Client: Which surface of the tail completion protein does this nanobody cover?
The target sequence, possibly a single domain, is: MIKNQEETTLYKLLNAFVVYGDENFQINSTVIGPTEEMDVEKMDASLFPILFINPSTASIDKGEADISIELIIATLQPNDLKSRTYVLSNMFYVMKDIIALGHNHAYDDTKFIPRCTMELPVSLDPFTARFENMLVGWSTQLTFGVDNTNDVCLIPMS
The starting nanobody is: QVQLQESGGGSVQAGGSLRLSCVASGSSFIFLNMDWYRQAPGKQRELVAGIFFGGDTDYGDFVKGRFTISRDNAKNTVYLQMDSLKPEDTAVYYCAASRFRTKDRKNDYWGHGTQVTVSS

Predicted starting complex, target first:
């Protein structure tokens, strides 16, 4: 077996959302990893709007496996309180586009993601005081069901 | 914090090959986007090659297929294979990294550089 971490289902799923964020003109940066490790005060303003992509949970049951990721679209708290609602509205549409890409590409397994199905409905939760009151945006959990036929992460072997 | 250490530089005749390595220590390497830059005396630093988290790559226009970037996540290392070297490739080569994939390609961490000299 050839060792190849890039072929795991979780790895491909995370990468797909990194690419979706990079291709969206309204997203200036994407990042993988727990948001608790981010020091938002030290982050350059040019990084925003930012898409955070966090692996979340996985479950295995007979017949299928579920893999969940958390997406957070966030931008800097506007100086003007009237602008907050406008920014939330814009960030909602940005997140909606990202979710739609994940749904469409999960259904079409000729691309980045192996055979898996994104679960619907998807709930989006707004925030206006997260990250030490510096950011506003939306968060969501996406869950992908994976068929239990040999469609699991490849284990690298030498 | 991430520390980057380049190696593999040196002198080579035109037409020759070199392989640069950059070893990362500190934060999780697998999530880093990694770039190679170069800077010749009197010139601006320029992108040579980049490899993103997921493995997709891009190259500076001047590379024209002569260089290949790759990564080995098990060894926390990124490589630059340089083939068909020309005297104009003479420069200090820098490894750079960021946790963020950005439109304007900002890097948070930089190595100290390794000299590559290509003689005619």
């Amino acid at each position: 077996m050839i060792k190849n971490q890039e072929e795991t289902t979780l790895y491909k799923l995370l990468n797909a959302f990194v690419v979706y964020g990079d291709e969206n003109f309204q997203i200036n940066s994407t990042v993988i990893g727990p948001t608790e490790e981010m020091d938002v005060e030290k982050m350059d303003a040019s990084l925003f709007p930012i898409l955070f992509i966090n692996p979340s949970t996985a479950s295995i049951d007979k017949g299928e496996a579920d893999i969940s990721i958390e997406l957070i679209i966030a931008t800097l708290q506007p100086n003007d309180l009237k602008s907050r609602t406008y920014v939330l509205s814009n960030m909602f549409y940005v997140m909606k586009d990202i979710i739609a890409l994940g749904h469409n590409h999960a259904y079409d397994d000729t691309k980045f993601i192996p055979r898996c199905t994104m679960e619907l409905p998807v709930s989006l939760d707004p925030f206006t005081a997260r990250f030490e009151n510096m950011l506003v945006g939306w968060s969501t959990q996406l869950t992908f069901g994976v068929d239990n036929t040999n469609d699991v992460c490849l284990i690298p072997m030498s | 914090q991430v520390q980057l250490q380049e190696s593999g530089g040196g002198s080579v005749q035109a037409g020759g090959s070199l392989r640069l390595s950059c070893v990362a220590s500190g934060s999780s390497f697998i999530f880093l986007n990694m770039d190679w830059y170069r800077q010749a005396p009197g010139k601006q630093r320029e992108l040579v090659a980049g490899i993103f988290f997921g493995g997709d790559t891009d190259y500076g226009d001047f590379v024209k297929g002569r260089f290949t970037i790759s990564r080995d996540n098990a060894k926390n290392t990124v490589y630059l294979q340089m083939d068909s070297l020309k005297p104009e490739d003479t420069a200090v080569y820098y490894c750079a990294a960021s946790r963020f994939r950005t439109k304007d390609r900002k890097n948070d961490y930089w190595g100290h550089g390794t000299q590559v000299t290509v003689s005619s």

Consultant: It covers a helix bearing the target's Y11, N15, V18 and D22, the loop from N24 to N28, and a strand from S29 to I32. Beside these lie a hydrophobic patch of V31, M43, L47 and I50, and the polar D44 and S46. The binder's CDR1 and CDR2 sit by Y11 and I32, and CDR3 spans the rest. Numbering is sequential along each chain, with no antibody scheme. All structures here are predicted, and every verdict on binding is computed from them rather than measured. Each design is compared with the reference, meaning the best so far.

Client: What does G54→K/D56→T do in the binder's CDR2?

Consultant: It is predicted to bind far worse. The binder's G54 only grazes the target's E6, Y11 and N15, and D56 grazes N15. The mutant has no reliable placement. A lysine may not fit where glycine lies so near the helix, but the two mutations cannot be separated.

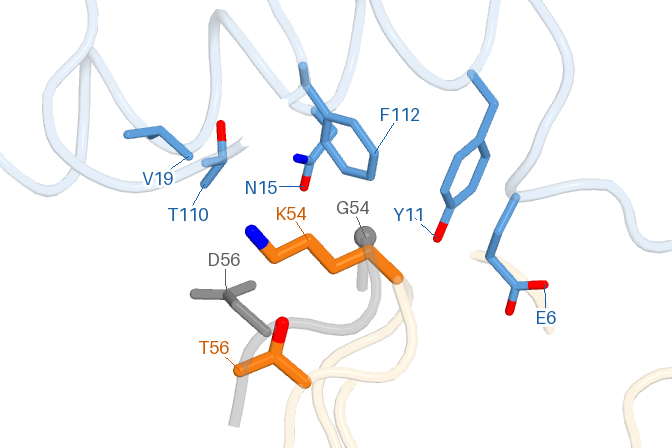
G54→K/D56→T near the target's E6, Y11 and N15, with old side chains gray, new ones orange and target residues blue. In every panel, a dashed line is a polar contact in that particular model; the discussion ignores those that don't recur across predictions.

Client: How about I30→Y/F53→I/R99→F/F100→A?

Consultant: The calculation strongly disfavors it. In the reference, the binder's I30 rests on the target's Y11, and F53 on Y11, L14, N15 and I32. R99 skims the surface, while F100 covers V31, M38, M43, L47 and I50. No dependable complex emerges afterward. Removing two well-packed rings is a plausible cause, though no single mutation can be blamed.

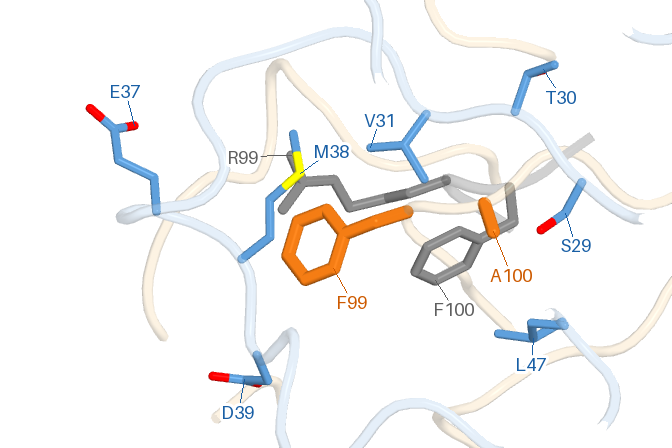
F100→A and R99→F with the target's V31, E37, M38 and L47.

Client: And T102→S in CDR3?

Consultant: Predicted affinity rises, and this becomes the reference. Serine lies against the target's S29 just as threonine does, while the hydrogen bond to the target's S46 passes from the binder's K106 to D104. Dropping a methyl group may let the loop settle more easily, but the contacts show no clear reason.

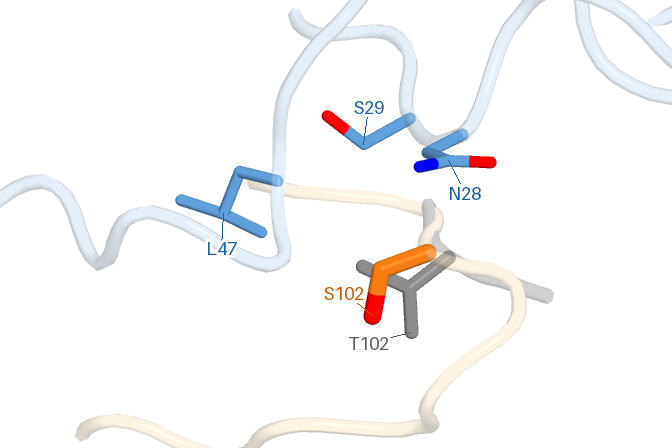
T102→S beside the target's N28, S29 and L47.

Client: What happens with K103→T?

Consultant: It is expected to be a much weaker binder. The binder's K103 hydrogen-bonds to the backbone of the target's D22, N24 and I27, lies along N28, and pairs its own backbone with that residue. With threonine, the nanobody finds no convincing position. A lysine's ammonium group can donate to several carbonyl oxygens at once, and threonine probably lacks both the reach and the donors.

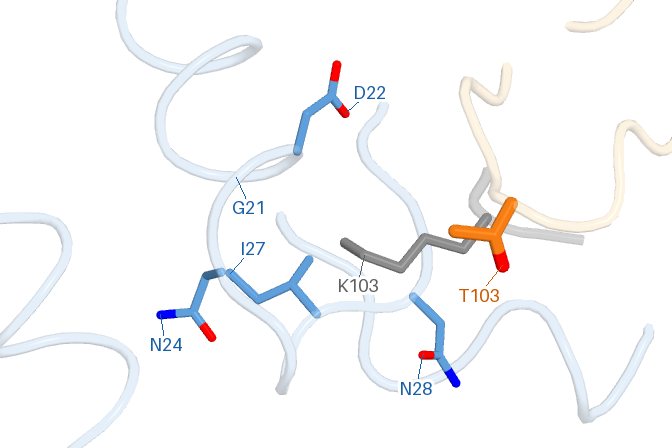
K103→T at the target's G21, D22, N24, I27 and N28.

Client: What about F100→E/D104→N?

Consultant: That pair is predicted to be harmful. The binder's E100 still meets the target's V31, M43 and L47 but loses the contact F100 has with I50. N104 keeps the hydrogen bond to S46 and adds one to its backbone, and the binder's K106 now touches L47. I infer that a carboxylate among hydrophobic residues outweighs those gains, although it is not tested alone.

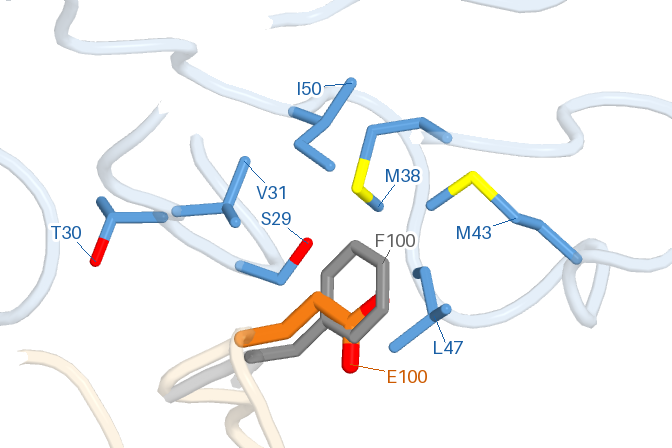
F100→E among the target's V31, M43, L47 and I50.

Client: How does L32→Q/D56→E fare?

Consultant: It is predicted to bind worse. Neither binder position, one in CDR1 and one in CDR2, touches the target consistently before or after, so the contacts leave this unexplained.

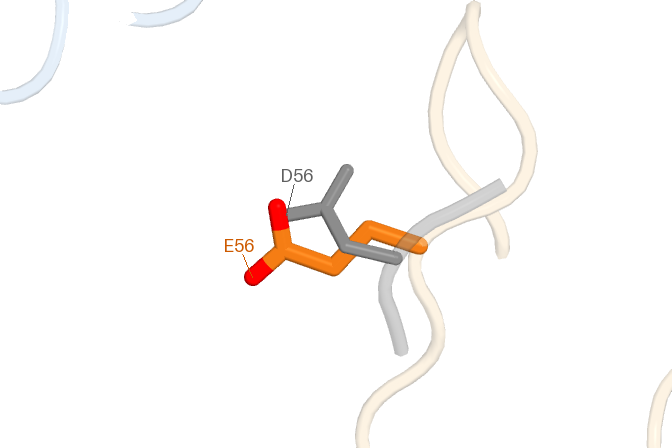
D56→E, with no target residue near enough to be drawn.

Client: And F29→V/L32→Q/D56→E/K106→R?

Consultant: This design is favored by the calculation, and all four mutations enter the reference. The binder's R106 keeps lysine's salt bridge to the target's D44 and also leans on L47. Q32 now reaches the target's V18, while positions 29 and 56 still make no lasting contact.

The neighbors adjust too. The binder's I30 moves from the target's Y11 to I32, and R99 settles on M38, while F31 leaves I32 and F53 leaves L14. Since L32→Q/D56→E is unfavorable by itself, the gain presumably depends on F29→V, K106→R or the combination.

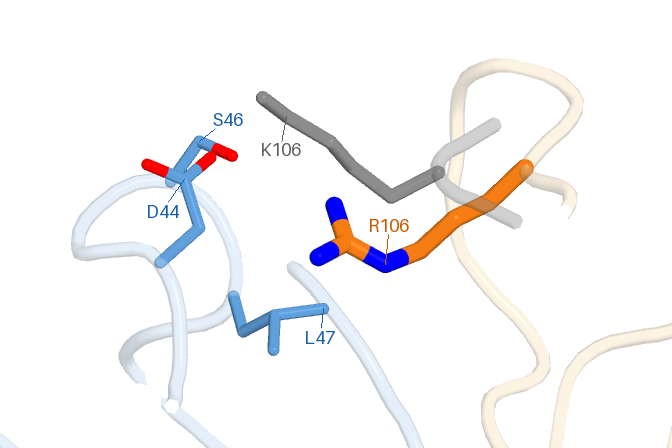
K106→R with the target's D44, S46 and L47.

Client: What is the prediction for I30→M/K103→E?

Consultant: Predicted affinity falls sharply. In the reference, the binder's I30 touches the target's I32, and K103 has a salt bridge to D22 on top of its backbone hydrogen bonds. The mutant cannot be placed with any certainty. Glutamate would bring negative charge to carbonyl oxygens and an aspartate, a likely cause, though the methionine may contribute.

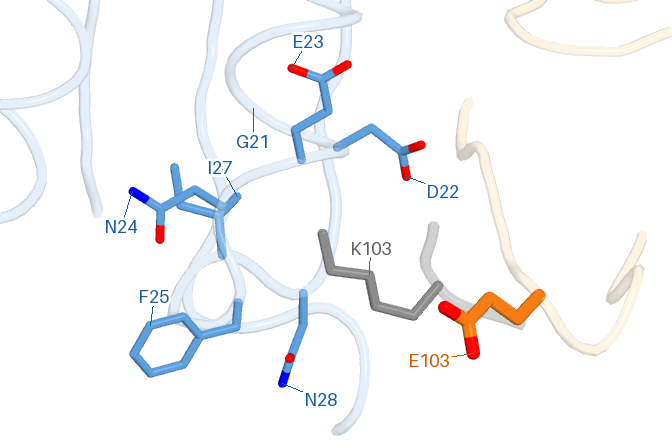
K103→E, with the variant laid onto the earlier design's pose, near the target's D22, N24, I27 and N28.

Client: What does S102→D do?

Consultant: It is predicted to be very harmful. Yet the binder's D102 keeps serine's contact with the target's S29 and adds L47, and the binder's R106 gains a hydrogen bond to S46. Those contacts do not account for the drop. Perhaps a charge is costly to bury beside a leucine, especially on an acidic target.

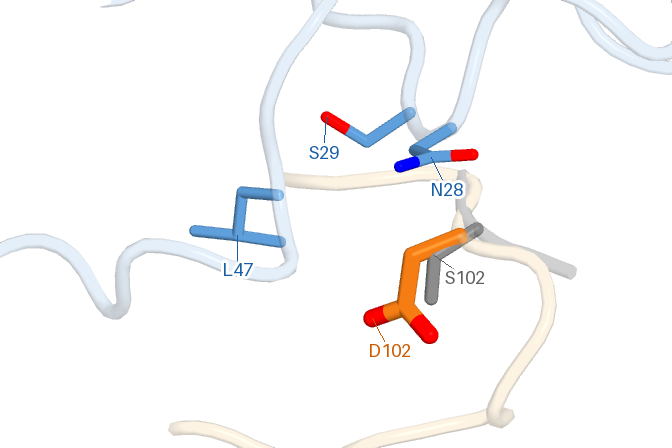
S102→D next to the target's N28, S29 and L47.

Client: How about K103→L?

Consultant: It is expected to bind far more weakly, and no trustworthy arrangement of the complex appears. Leucine offers a hydrocarbon surface like the stem of lysine, but its side chain cannot hydrogen-bond to the target's D22, N24 and I27 or pair with the charge of D22. That suggests packing against N28 is not enough.

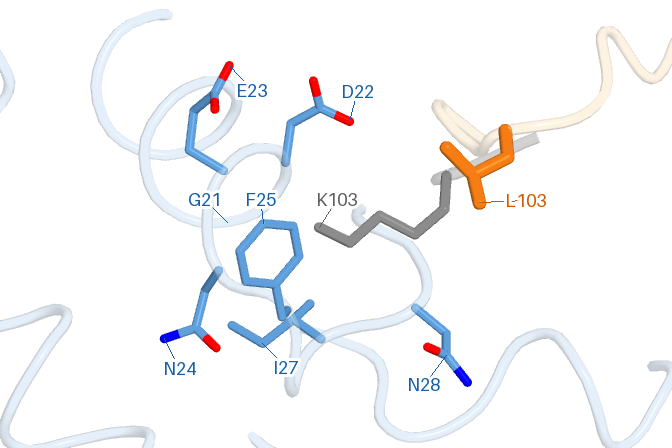
K103→L by the target's D22, N24, I27 and N28.

Client: And F53→L/S102→N?

Consultant: The design is strongly disfavored by the calculation. The binder's L53 gives up the ring's packing against the target's Y11, N15 and I32, making only a hydrogen bond to Y11 through its backbone. N102 stays on S29. The binder's N73 gains a hydrogen bond to E6, but its I30 and R106 come off I32 and L47. Lost packing could explain the result, as could a larger side chain at 102.

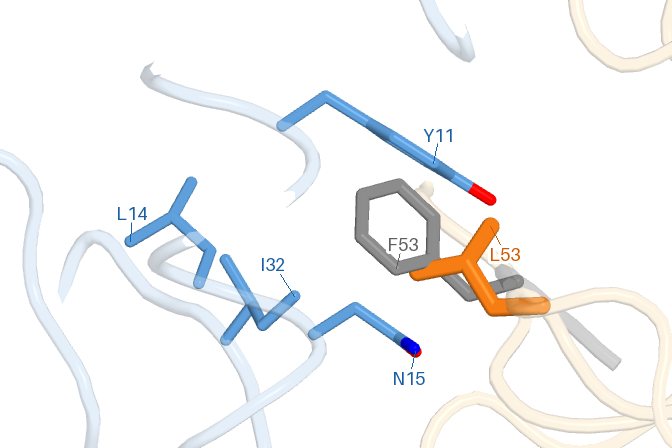
F53→L with the target's Y11, L14, N15 and I32.

Client: What about R99→M?

Consultant: It is predicted to be harmless, with no real gain, so the reference keeps arginine. The binder's M99 retains the contact with the target's M38 and adds V31. The positive charge seems dispensable here, as R99 forms no salt bridge.

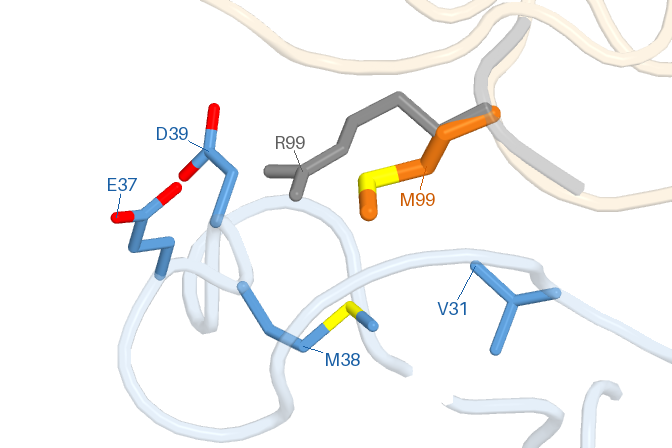
R99→M near the target's V31, E37, M38 and D39.

Client: What happens with R106→K?

Consultant: Predicted affinity falls. Lysine keeps the salt bridge to the target's D44 but trades packing on L47 for a hydrogen bond to S46, and the binder's N73 picks up contact with E6. This isolates one of the four mutations adopted together and supports a role for arginine. Its broad, flat tip may be better at pairing with an acid while lying against a leucine.

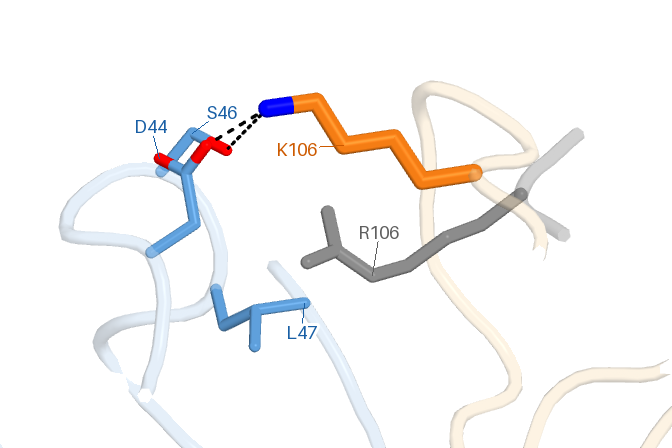
R106→K beside the target's D44, S46 and L47.

Client: How does K103→M fare?

Consultant: It is predicted to bind much worse. The binder's M103 merely brushes the target's N28, and the bonds to D22, N24 and I27 are gone. The nanobody shifts, and its R106 loses the salt bridge to D44. Methionine is nearly as long and flexible as lysine, so the charged, hydrogen-bonding tip appears to be what matters.

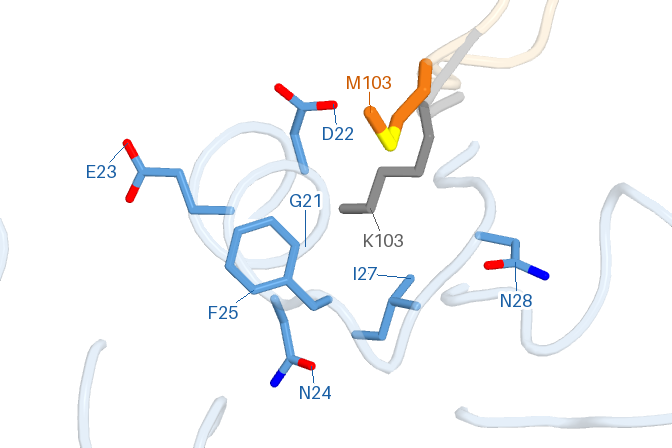
K103→M at the target's D22, N24, I27 and N28.

Client: And R99→N/K103→H?

Consultant: This is expected to be a far weaker binder. The reference has R99 against the target's M38 and K103 bonded into the D22 to N28 stretch, whereas the mutant has no credible binding position. Histidine is shorter, rigid and mostly neutral, so it probably cannot stand in for lysine. The share due to asparagine is unknown.

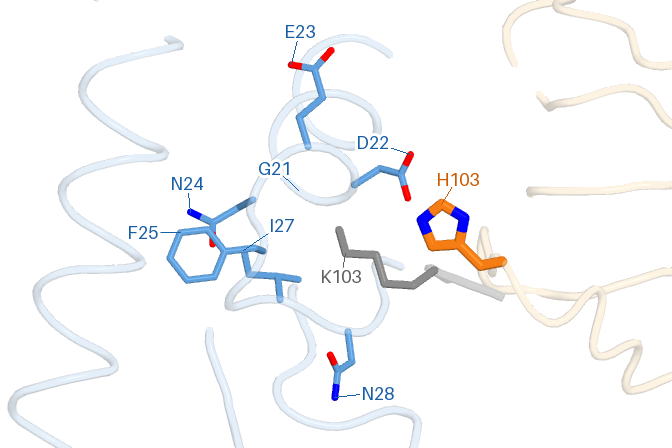
K103→H, with the variant laid onto the earlier design's pose, near the target's D22, N24, I27 and N28.

Client: What does R99→P/D104→P do?

Consultant: The pair is predicted to be helpful, and both prolines join the reference. The binder's P99 leaves the target's M38 and only skims T30 and V31. Position 104 has no persistent contact before or after, but the binder's K103 gains packing against D22. Proline restricts the backbone, so the pair may hold CDR3 in a suitable shape. That is an inference, and neither can be credited alone.

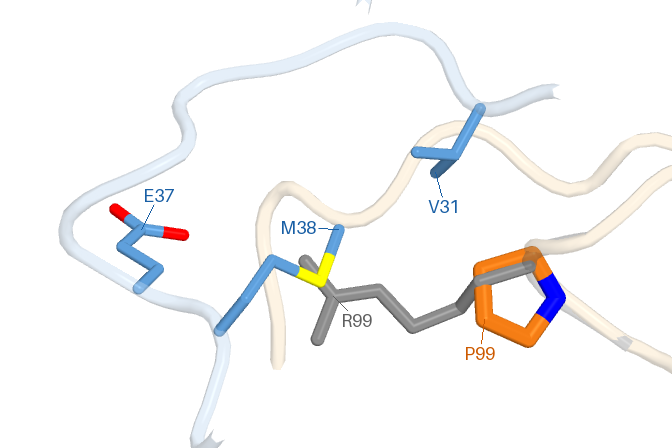
R99→P near the target's V31, E37 and M38.

Client: What about R101→Y?

Consultant: Predicted affinity drops steeply. The binder's R101 lies across the target's V18 and D22, forms a salt bridge with D22, and makes a backbone-to-backbone hydrogen bond with T30. Tyrosine holds no stable contact, and the nanobody binds in a different arrangement in the model. A rigid, neutral ring apparently cannot replace a flexible stem ending in a positive charge.

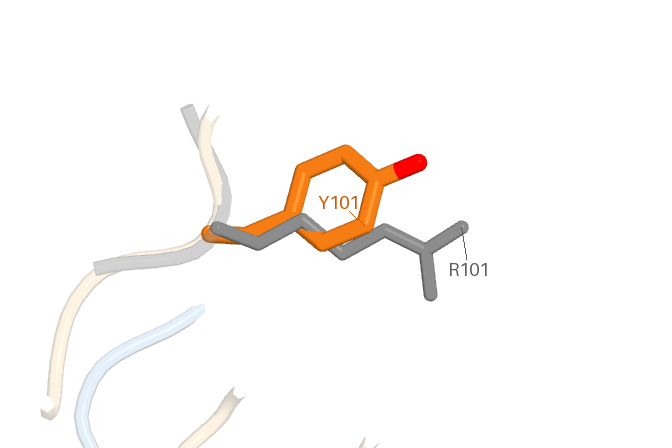
R101→Y, with the old binder laid onto the new pose and no target residue near enough to be drawn.

Client: Which design comes out best overall?

Consultant: The one carrying F29→V/L32→Q/D56→E/R99→P/T102→S/D104→P/K106→R. It is predicted to bind far better than the start, with a well-defined modelled interface, though whether it really binds is unknown.
Its sequence is: QVQLQESGGGSVQAGGSLRLSCVASGSSVIFQNMDWYRQAPGKQRELVAGIFFGGETDYGDFVKGRFTISRDNAKNTVYLQMDSLKPEDTAVYYCAASPFRSKPRRNDYWGHGTQVTVSS

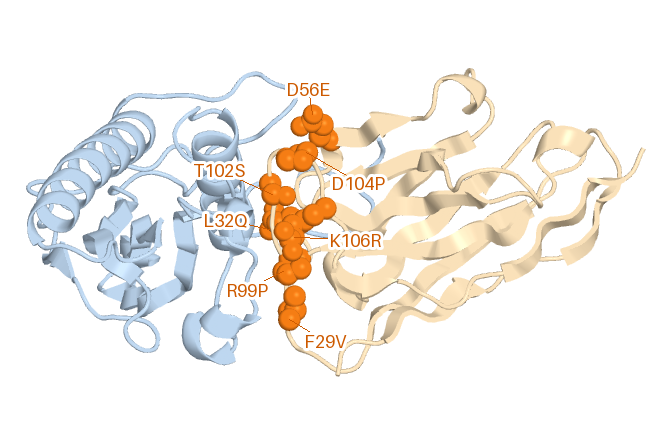
The whole final complex, with the target pale blue, the binder pale orange and side chains that differ from the start as orange spheres.

Client: So what does this target want from a binder?

Consultant: The predictions favor a CDR3 with three positive side chains in specific places. The binder's K103 donates hydrogen bonds to the backbone of the target's D22, N24 and I27. R101 pairs with D22, and R106 pairs with D44 while resting on L47. Between R101 and K103, whose backbones bond to the target's T30 and N28, a small neutral serine is preferred.

They also appear to favor the binder's F100 on the V31, M43, L47 and I50 patch and F53 against Y11, N15 and I32, with glycine at 54, though these positions change only alongside others. The binder's I30 and Q32 add packing on I32 and V18. Position 99 is more tolerant, and prolines at 99 and 104 are favored as a pair.

The calculations argue against replacing K103, putting tyrosine at 101, placing an acid at 102 or probably 100, and shrinking either of those phenylalanines. Extra contacts alone do not ensure better predicted binding, because each side chain's chemistry has to suit the surface it meets.